Client: The site is mostly loop, with an aromatic ring, a proline and several cysteines set among polar and charged side chains. How does a binder cover the nonpolar parts while satisfying their polar neighbours? The target is a transposase family protein from Staphylococcus, possibly a single domain of it.

Target sequence: MSNCIAETLEIKDENIILENRVERFSNGYITAKCYFGTLTYTPNHCENCGFPNENHRIVKNGKRQILIKVPKVSEVPTYISLKKQRFLCRQCHSTFVAQSEIVDKHCVISNNTKK

Starting 91-residue minibinder: SIIMIIKKILRYLKKVYKKLKKYDAKFARNWYRSVRKELIRIMRIYKKEKKEAIRKTKKIRSAVTYFLKKHKKYQKKLKRLLNILLKMLQN

Co-folded model of the target and the binder:
Amino acid sequence: MSNCIAETLEIKDENIILENRVERFSNGYITAKCYFGTLTYTPNHCENCGFPNENHRIVKNGKRQILIKVPKVSEVPTYISLKKQRFLCRQCHSTFVAQSEIVDKHCVISNNTKK
Amino acid sequence: SIIMIIKKILRYLKKVYKKLKKYDAKFARNWYRSVRKELIRIMRIYKKEKKEAIRKTKKIRSAVTYFLKKHKKYQKKLKRLLNILLKMLQN
Repeated sequence: MSNCIAETLEIKDENIILENRVERFSNGYITAKCYFGTLTYTPNHCENCGFPNENHRIVKNGKRQILIKVPKVSEVPTYISLKKQRFLCRQCHSTFVAQSEIVDKHCVISNNTKK
Repeated sequence: SIIMIIKKILRYLKKVYKKLKKYDAKFARNWYRSVRKELIRIMRIYKKEKKEAIRKTKKIRSAVTYFLKKHKKYQKKLKRLLNILLKMLQN
């Protein structure tokens, strides 16, 4: 099921897990649909200081939700509500979020971050 | 000497930091402070905790390799100096 959704949405990132779930939204003028997913992985290095993730030095620290607009599916405006895993680095004590080229390629509605 | 090579690494690290922060100070700050901190700790412990000094040097080399992957000139010189330090600590 989730493989079919990933193929329909053209998601080619093994670190993105899509739920078997879709919700439809309407404001009386337009109808849209929203899929749900999580972007997570085990980072090998801190993105802020470069130090390696040895002995659990980089730990999970909540998630950050964003909304991505993707190409229409069946002529309906289509979105993905994506939870990005947030990490804490115990070497430099800063945080960073999981990254994906899919996020970089699409319009992010709830986030100003650009690549 | 081991102290002299560490000081040479610290001087070059600062030069790299100054060049990178011209584009974005936050970009380089966490990396620079973390690497500098570990180099200073190596200076304090290398005579009594040789295996730990070696481990920290390898960690710094990994961090330099990863962080400077798009800055090969700086990466190469820092790795060369770190490899010299590592060789001296292992002998």

Consultant: The binder's second and third helices face the site. Its Ser34, Val35, Glu38, Lys59, Ile60 and Ala63 gather around target Phe51, while its Asn30, Trp31, Ser62 and Tyr66 meet nearby loop residues. All structures and outcomes here are computed predictions, not measurements. Each step alters the parent sequence, meaning the best design so far, and is compared with it.

Client: What do p.Glu38Met and p.Ala63Thr do together?

Consultant: They are predicted to impair binding severely. In the parent, Glu38 lies against target Phe51 and hydrogen-bonds to target Gln91, while Ala63 meets target Gly50 and Phe51. The variant cannot be placed reliably, so a lost bond or crowding is only a possible cause.

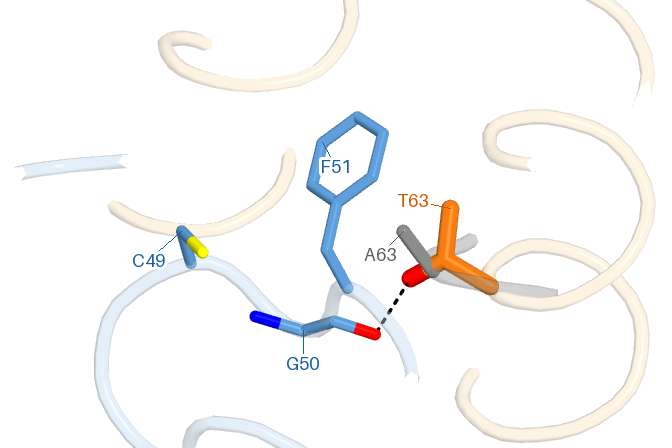
Close-up of p.Ala63Thr, with the old side chain gray, the new one orange, and target Cys49, Gly50 and Phe51 blue. Only one of the repeated predictions is pictured each time, with dashes for its possible hydrogen bonds; the discussion ignores those that don't recur across predictions.

Client: And p.Asn30Gln?

Consultant: Predicted binding is much weaker. Binder Asn30, on the second helix, rests against target Asn48. Glutamine keeps the amide but adds a methylene, which suggests that length matters, although its own contacts are uncertain.

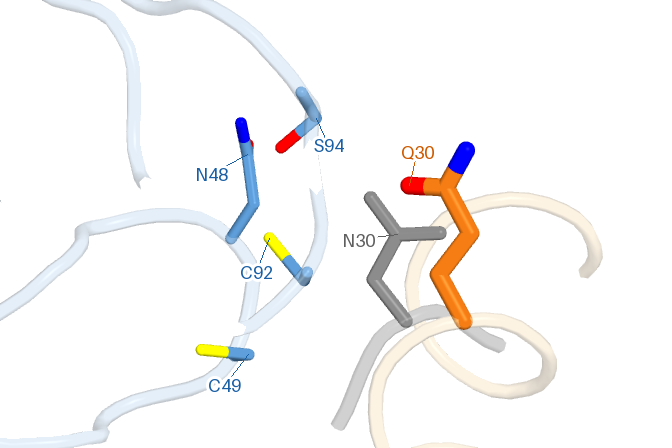
The p.Asn30Gln variant overlaid on the parent's pose, near target Asn48, Cys49 and Cys92.

Client: What about p.Ser34Tyr with p.Ser62Lys?

Consultant: This is a far poorer predicted binder. The parent's Ser34 touches target Phe51, and its Ser62 hydrogen-bonds to target His45 and touches Pro52. Both replacements add bulk, but without a dependable pose neither can be singled out.

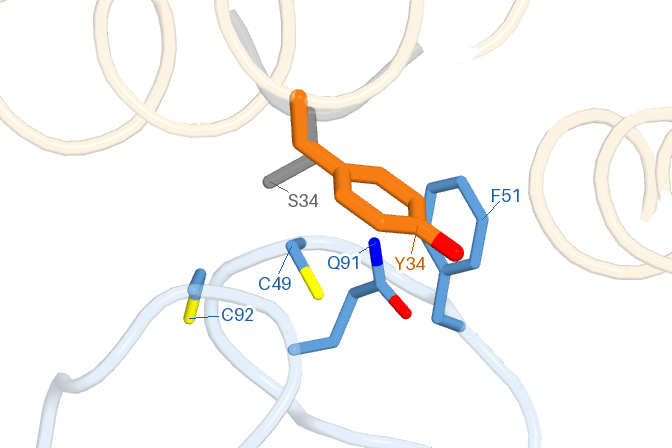
The p.Ser34Tyr replacement on the parent's pose, beside target Cys49, Phe51 and Gln91.

Client: How do p.Ser62His and p.Ala63Met fare?

Consultant: The modelled interaction gets much weaker. These small third-helix neighbours face target His45, Gly50, Phe51 and Pro52. Larger side chains may hold the helix away from that loop, though the new arrangement is unresolved.

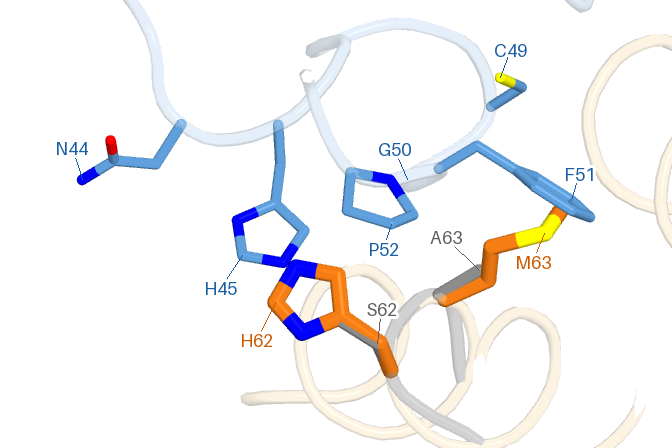
Replacements p.Ser62His and p.Ala63Met on the parent's pose, facing target His45, Gly50, Phe51 and Pro52.

Client: What follows from p.Trp31Val?

Consultant: It is predicted to diminish binding greatly. Binder Trp31, on the second helix, covers target Cys49. A short, branched valine may fail to reach it, but there is no trustworthy pose to check.

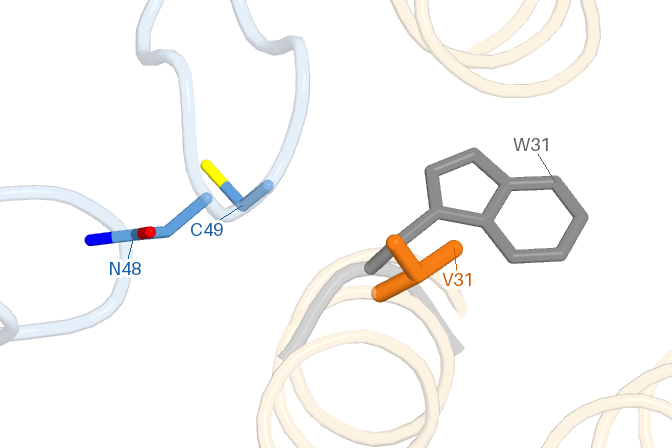
The p.Trp31Val replacement beside target Asn48 and Cys49.

Client: And p.Ser34Phe plus p.Phe67Trp?

Consultant: Predicted binding is far weaker. Binder Ser34 adjoins target Phe51, while binder Phe67, on the third helix, only grazes target Asn48, Cys49 and Gly50. Either enlargement could crowd the loop; where the variant sits is unclear.

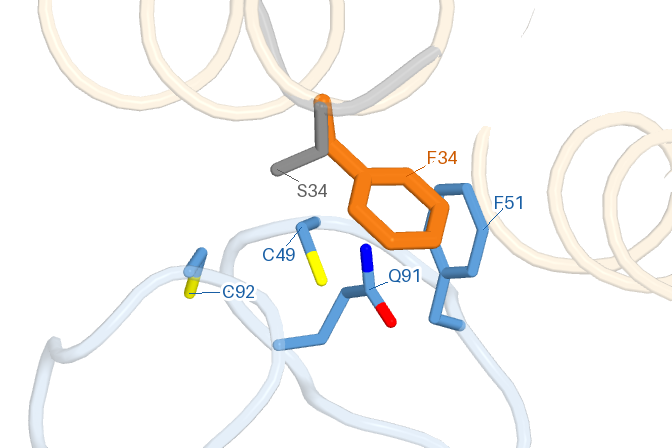
The p.Ser34Phe replacement on the parent's pose, near target Cys49, Phe51 and Cys92.

Client: What does p.Ser34Tyr do alone?

Consultant: It makes a much poorer predicted binder, so this replacement is damaging even without Lys62. No reliable placement emerges, but the space that serine occupies beside target Phe51 is probably too small for a ring.

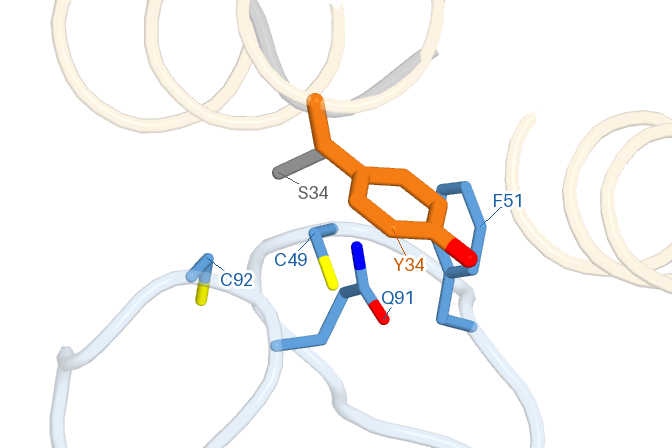
The p.Ser34Tyr variant overlaid on the parent's pose, with target Phe51, Gln91 and Cys92.

Client: What about p.Trp31Phe?

Consultant: It is predicted to improve binding, and this variant becomes the parent sequence. Phe31 still covers target Cys49, and its backbone hydrogen-bonds to that of target Asn48. Binder Phe67 also settles against target Asn48 and Gly50. The smaller ring plausibly allows a closer fit while keeping coverage that valine cannot supply.

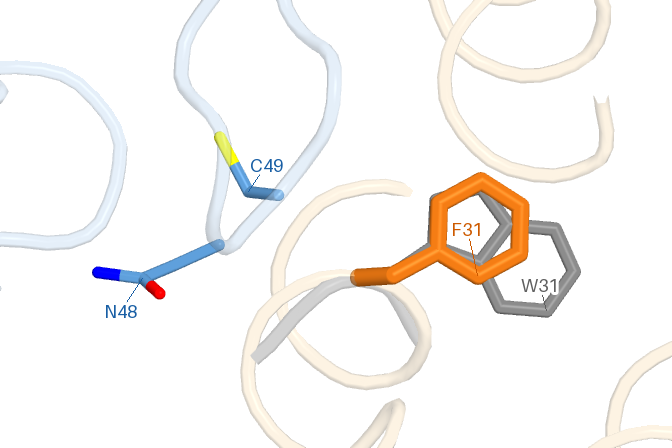
The p.Trp31Phe replacement beside target Asn48 and Cys49.

Client: From that parent, what do p.Phe31Ile and p.Glu38Phe do?

Consultant: They are predicted to impair binding sharply. The binder gives up both the ring on target Cys49 and the carboxylate bonded to target Gln91. Either loss could matter, and the new contacts cannot be assigned.

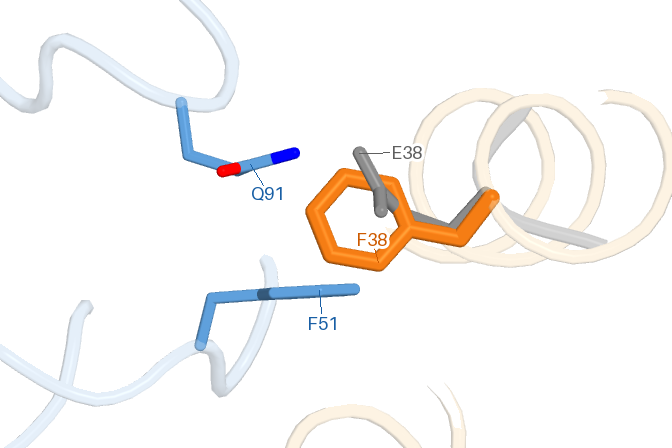
The p.Glu38Phe replacement on the parent's pose, near target Phe51 and Gln91.

Client: How does p.Tyr66Phe compare?

Consultant: The modelled interaction gets weaker. Binder Tyr66, on the third helix, lies against target His45 and Glu47 and hydrogen-bonds to the latter. Phenylalanine meets target His45 and Gly50 but loses Glu47. The hydroxyl therefore seems useful, and a bond regained between binder Ser62 and target His45 does not make up for it.

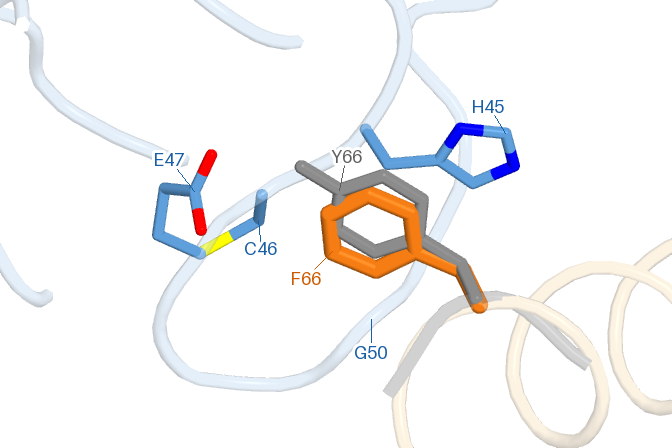
The p.Tyr66Phe replacement with target His45, Glu47 and Gly50.

Client: And p.Ser62Ile with p.Phe67Met?

Consultant: Predicted binding is weaker. Ser62 only skims the loop in this parent, whereas Ile62 presses on target Pro52. Met67 keeps the ring's contacts with target Asn48 and Gly50 and adds Glu47 and Cys49. These added contacts do not explain the decline.

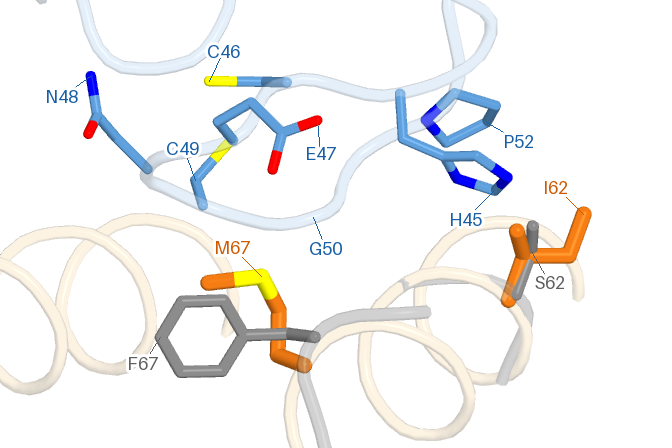
Replacements p.Phe67Met and p.Ser62Ile along target His45 to Gly50 and Pro52.

Client: What happens with p.Glu38His and p.Arg55Lys?

Consultant: The pair is predicted to diminish binding. His38 stays on target Phe51 but lacks the bond to Gln91. On the third helix, Arg55's salt bridge to target Glu54 gives way to a lysine that just brushes target Asn55. Binder Asn30 also loses target Cys92, and binder Lys59 loses target Pro52. The cost may be spread across these losses.

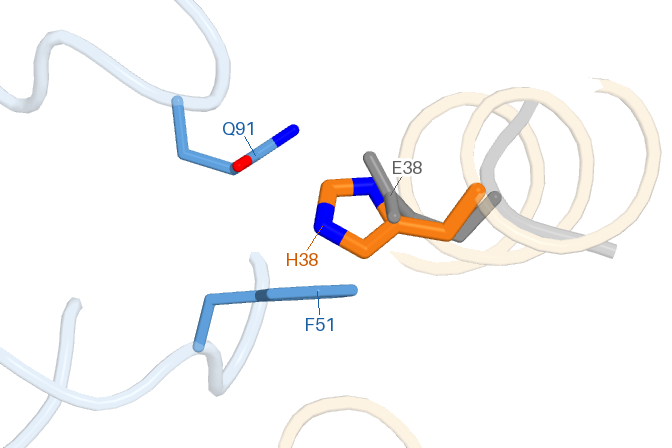
The p.Glu38His replacement beside target Phe51 and Gln91.

Client: What about p.Tyr66Arg?

Consultant: It gives a far poorer predicted binder. Arginine could in principle pair with target Glu47, but no credible pose supports that. Tyrosine's ring against target His45 probably supplies something that a flexible, charged chain cannot.

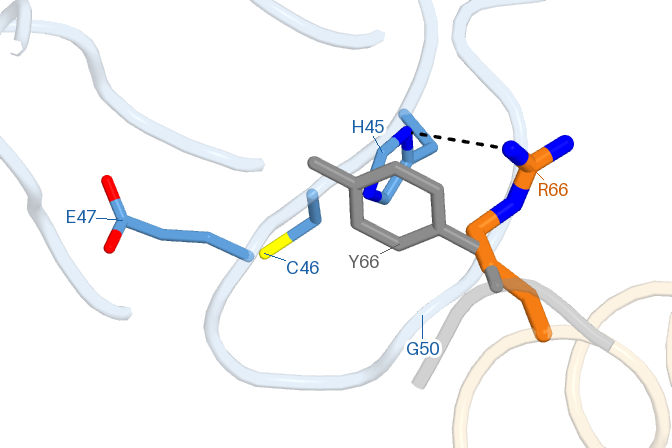
The p.Tyr66Arg replacement with target His45, Glu47 and Gly50.

Client: And the step combining p.Asn30Phe and p.Phe67Asn?

Consultant: The modelled interaction gets far weaker. The parent's Asn30 nestles among target Asn48, Cys49 and Cys92, and its Phe67 covers target Asn48 and Gly50. Overfilling one spot and uncovering the other are both plausible, with the variant's position undetermined.

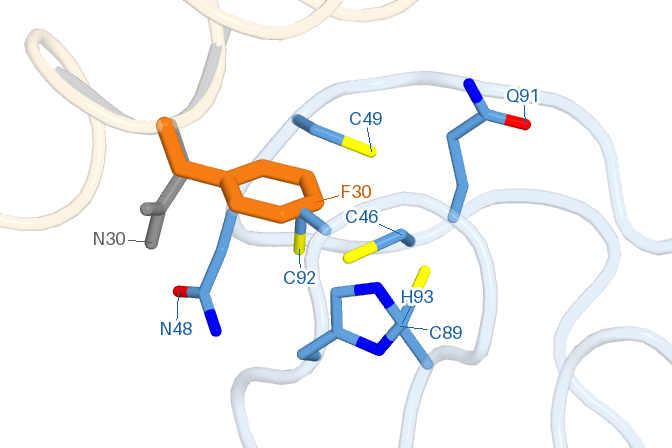
The p.Asn30Phe replacement on the parent's pose, among target Asn48, Cys49 and Cys92.

Client: How about p.Asn30Ser and p.Ala63Ser?

Consultant: Predicted binding is much weaker. Ser30 may fall short of target Asn48, Cys49 and Cys92, while Ser63 brings a hydroxyl to where alanine meets target Gly50 and Phe51. Both ideas are tentative, since the complex is poorly defined.

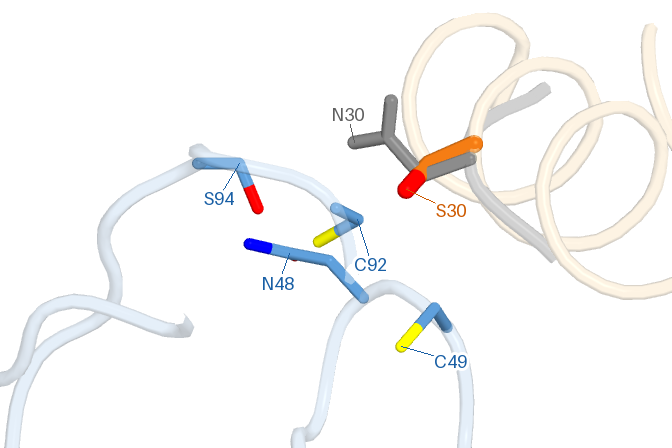
The p.Asn30Ser replacement on the parent's pose, near target Asn48, Cys49 and Cys92.

Client: What do p.Asn30Thr and p.Lys59Tyr give?

Consultant: A much poorer predicted binder. Thr30 retains target Asn48, Cys49 and Cys92. Tyr59, on the third helix, keeps lysine's contacts with target Phe51 and Pro52, reaches Glu54 and hydrogen-bonds to Gln91. Binder Ser62 also bonds to target His45. Nothing in these contacts accounts for the drop.

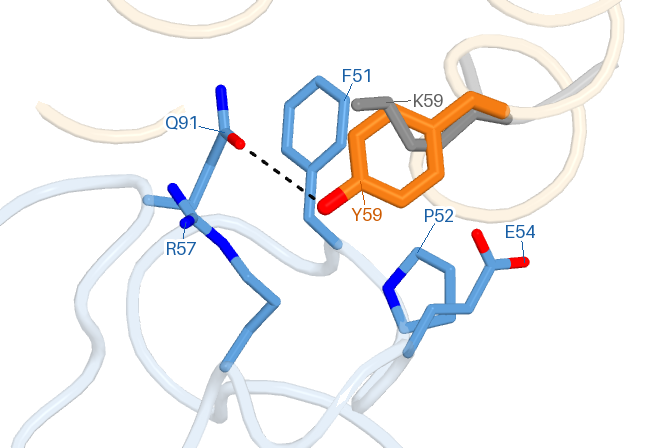
The p.Lys59Tyr replacement with target Phe51, Pro52, Glu54 and Gln91.

Client: And p.Lys15Tyr with p.Lys59Glu?

Consultant: They are predicted to boost binding, and both enter the parent sequence. Position 15, on the first helix, makes no lasting target contact before or after. Glu59 keeps target Pro52, eases off Phe51 and forms a salt bridge with target Arg57, though it sits near the like-charged target Glu54. Binder Arg55 loses its bridge to that glutamate and approaches target Arg57. The new bridge may outweigh these repulsions, but neither replacement is tested alone.

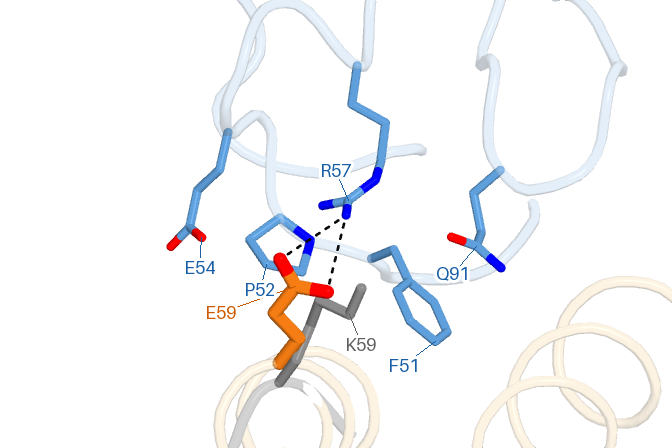
The p.Lys59Glu replacement with target Pro52, Glu54 and Arg57.

Client: What about p.Phe27Lys and p.Phe67Met?

Consultant: The modelled interaction gets stronger, so both carry forward. On the second helix, Phe27 grazes target Asn48, and Lys27 lightly touches that residue and Glu47. Phe67 rests only on target Asn48 in the parent, whereas Met67 spans Asn48, Cys49 and Gly50. Binder Lys26 gains a hydrogen bond to the backbone of target Thr95. Flexible methionine may follow the loop well, but it also appears in the weaker variant with Ile62, so its own contribution is uncertain.

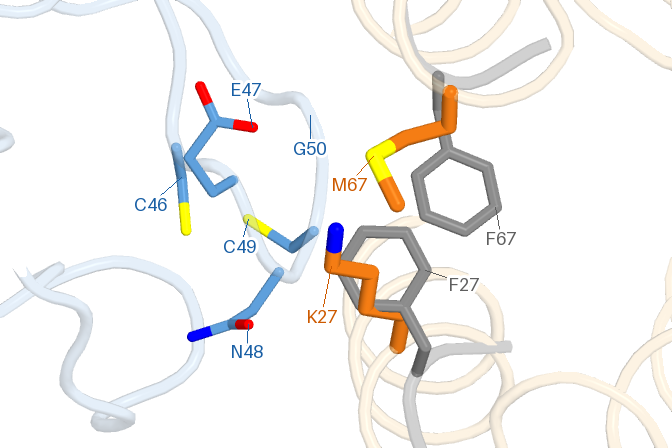
Replacements p.Phe67Met and p.Phe27Lys beside target Glu47, Asn48, Cys49 and Gly50.

Client: How do p.Tyr66Leu and p.Met67Leu fare?

Consultant: They are predicted to impair binding greatly. Leu66 keeps target His45 but loses both the contact and the bond with Glu47. Leu67 touches target Cys49 and Gly50 but misses Asn48. Binder Ser62 leaves target Pro52, although binder Arg55 regains its bridge to target Glu54. Together, the leucines appear to cover too little of the loop.

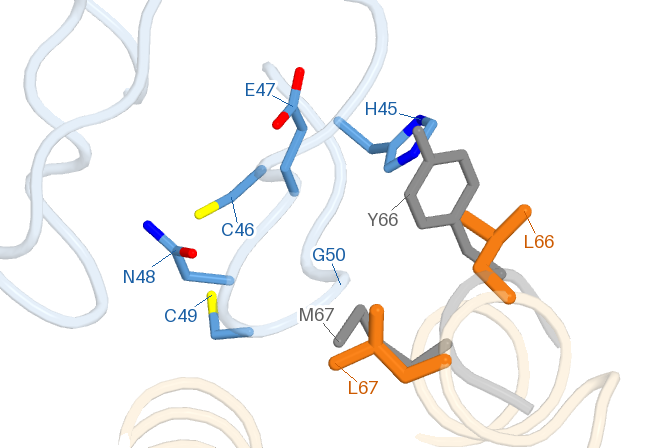
Replacements p.Met67Leu and p.Tyr66Leu along target His45 to Gly50.

Client: Which design ranks highest overall?

Consultant: The one carrying p.Lys15Tyr, p.Phe27Lys, p.Trp31Phe, p.Lys59Glu and p.Phe67Met. Its predicted binding is far stronger than the starting design's, and its interface is modelled with confidence.

Final sequence: SIIMIIKKILRYLKYVYKKLKKYDAKKARNFYRSVRKELIRIMRIYKKEKKEAIRKTKEIRSAVTYMLKKHKKYQKKLKRLLNILLKMLQN

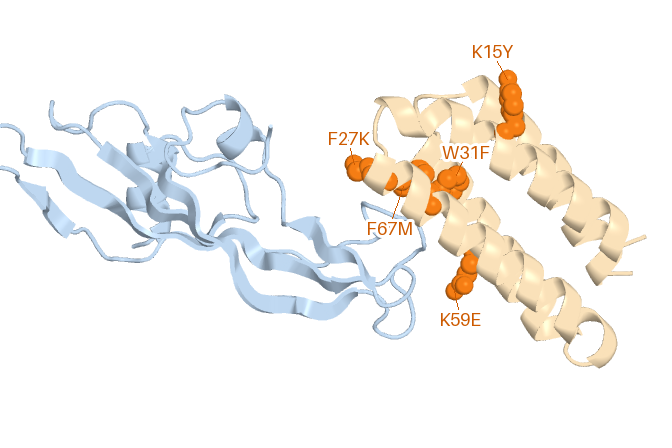
The whole final complex, with the target pale blue, the binder pale orange and side chains that differ from the start as orange spheres.

Client: So what does this target want from a binder?

Consultant: The predictions favor two helices fitted closely to the target loop from His45 to Pro52. Around target Phe51, they favor small Ser34 and Ala63, nonpolar Val35, and Glu38, which also bonds to target Gln91. Over target Cys49, phenylalanine at binder position 31 outranks both tryptophan and valine, with compact Asn30 alongside. At binder position 66, tyrosine offers a ring for target His45 and a hydroxyl for target Glu47.

With support only from paired replacements, they also favor a small Ser62 by target Pro52, Glu59 facing target Arg57, and Met67 along target Asn48 to Gly50. They argue against a ring at binder position 34, a longer amide at 30, and removing the rings at 31 or 66. Extra contacts alone are a poor guide here, since some variants gain them and still have weaker predicted binding.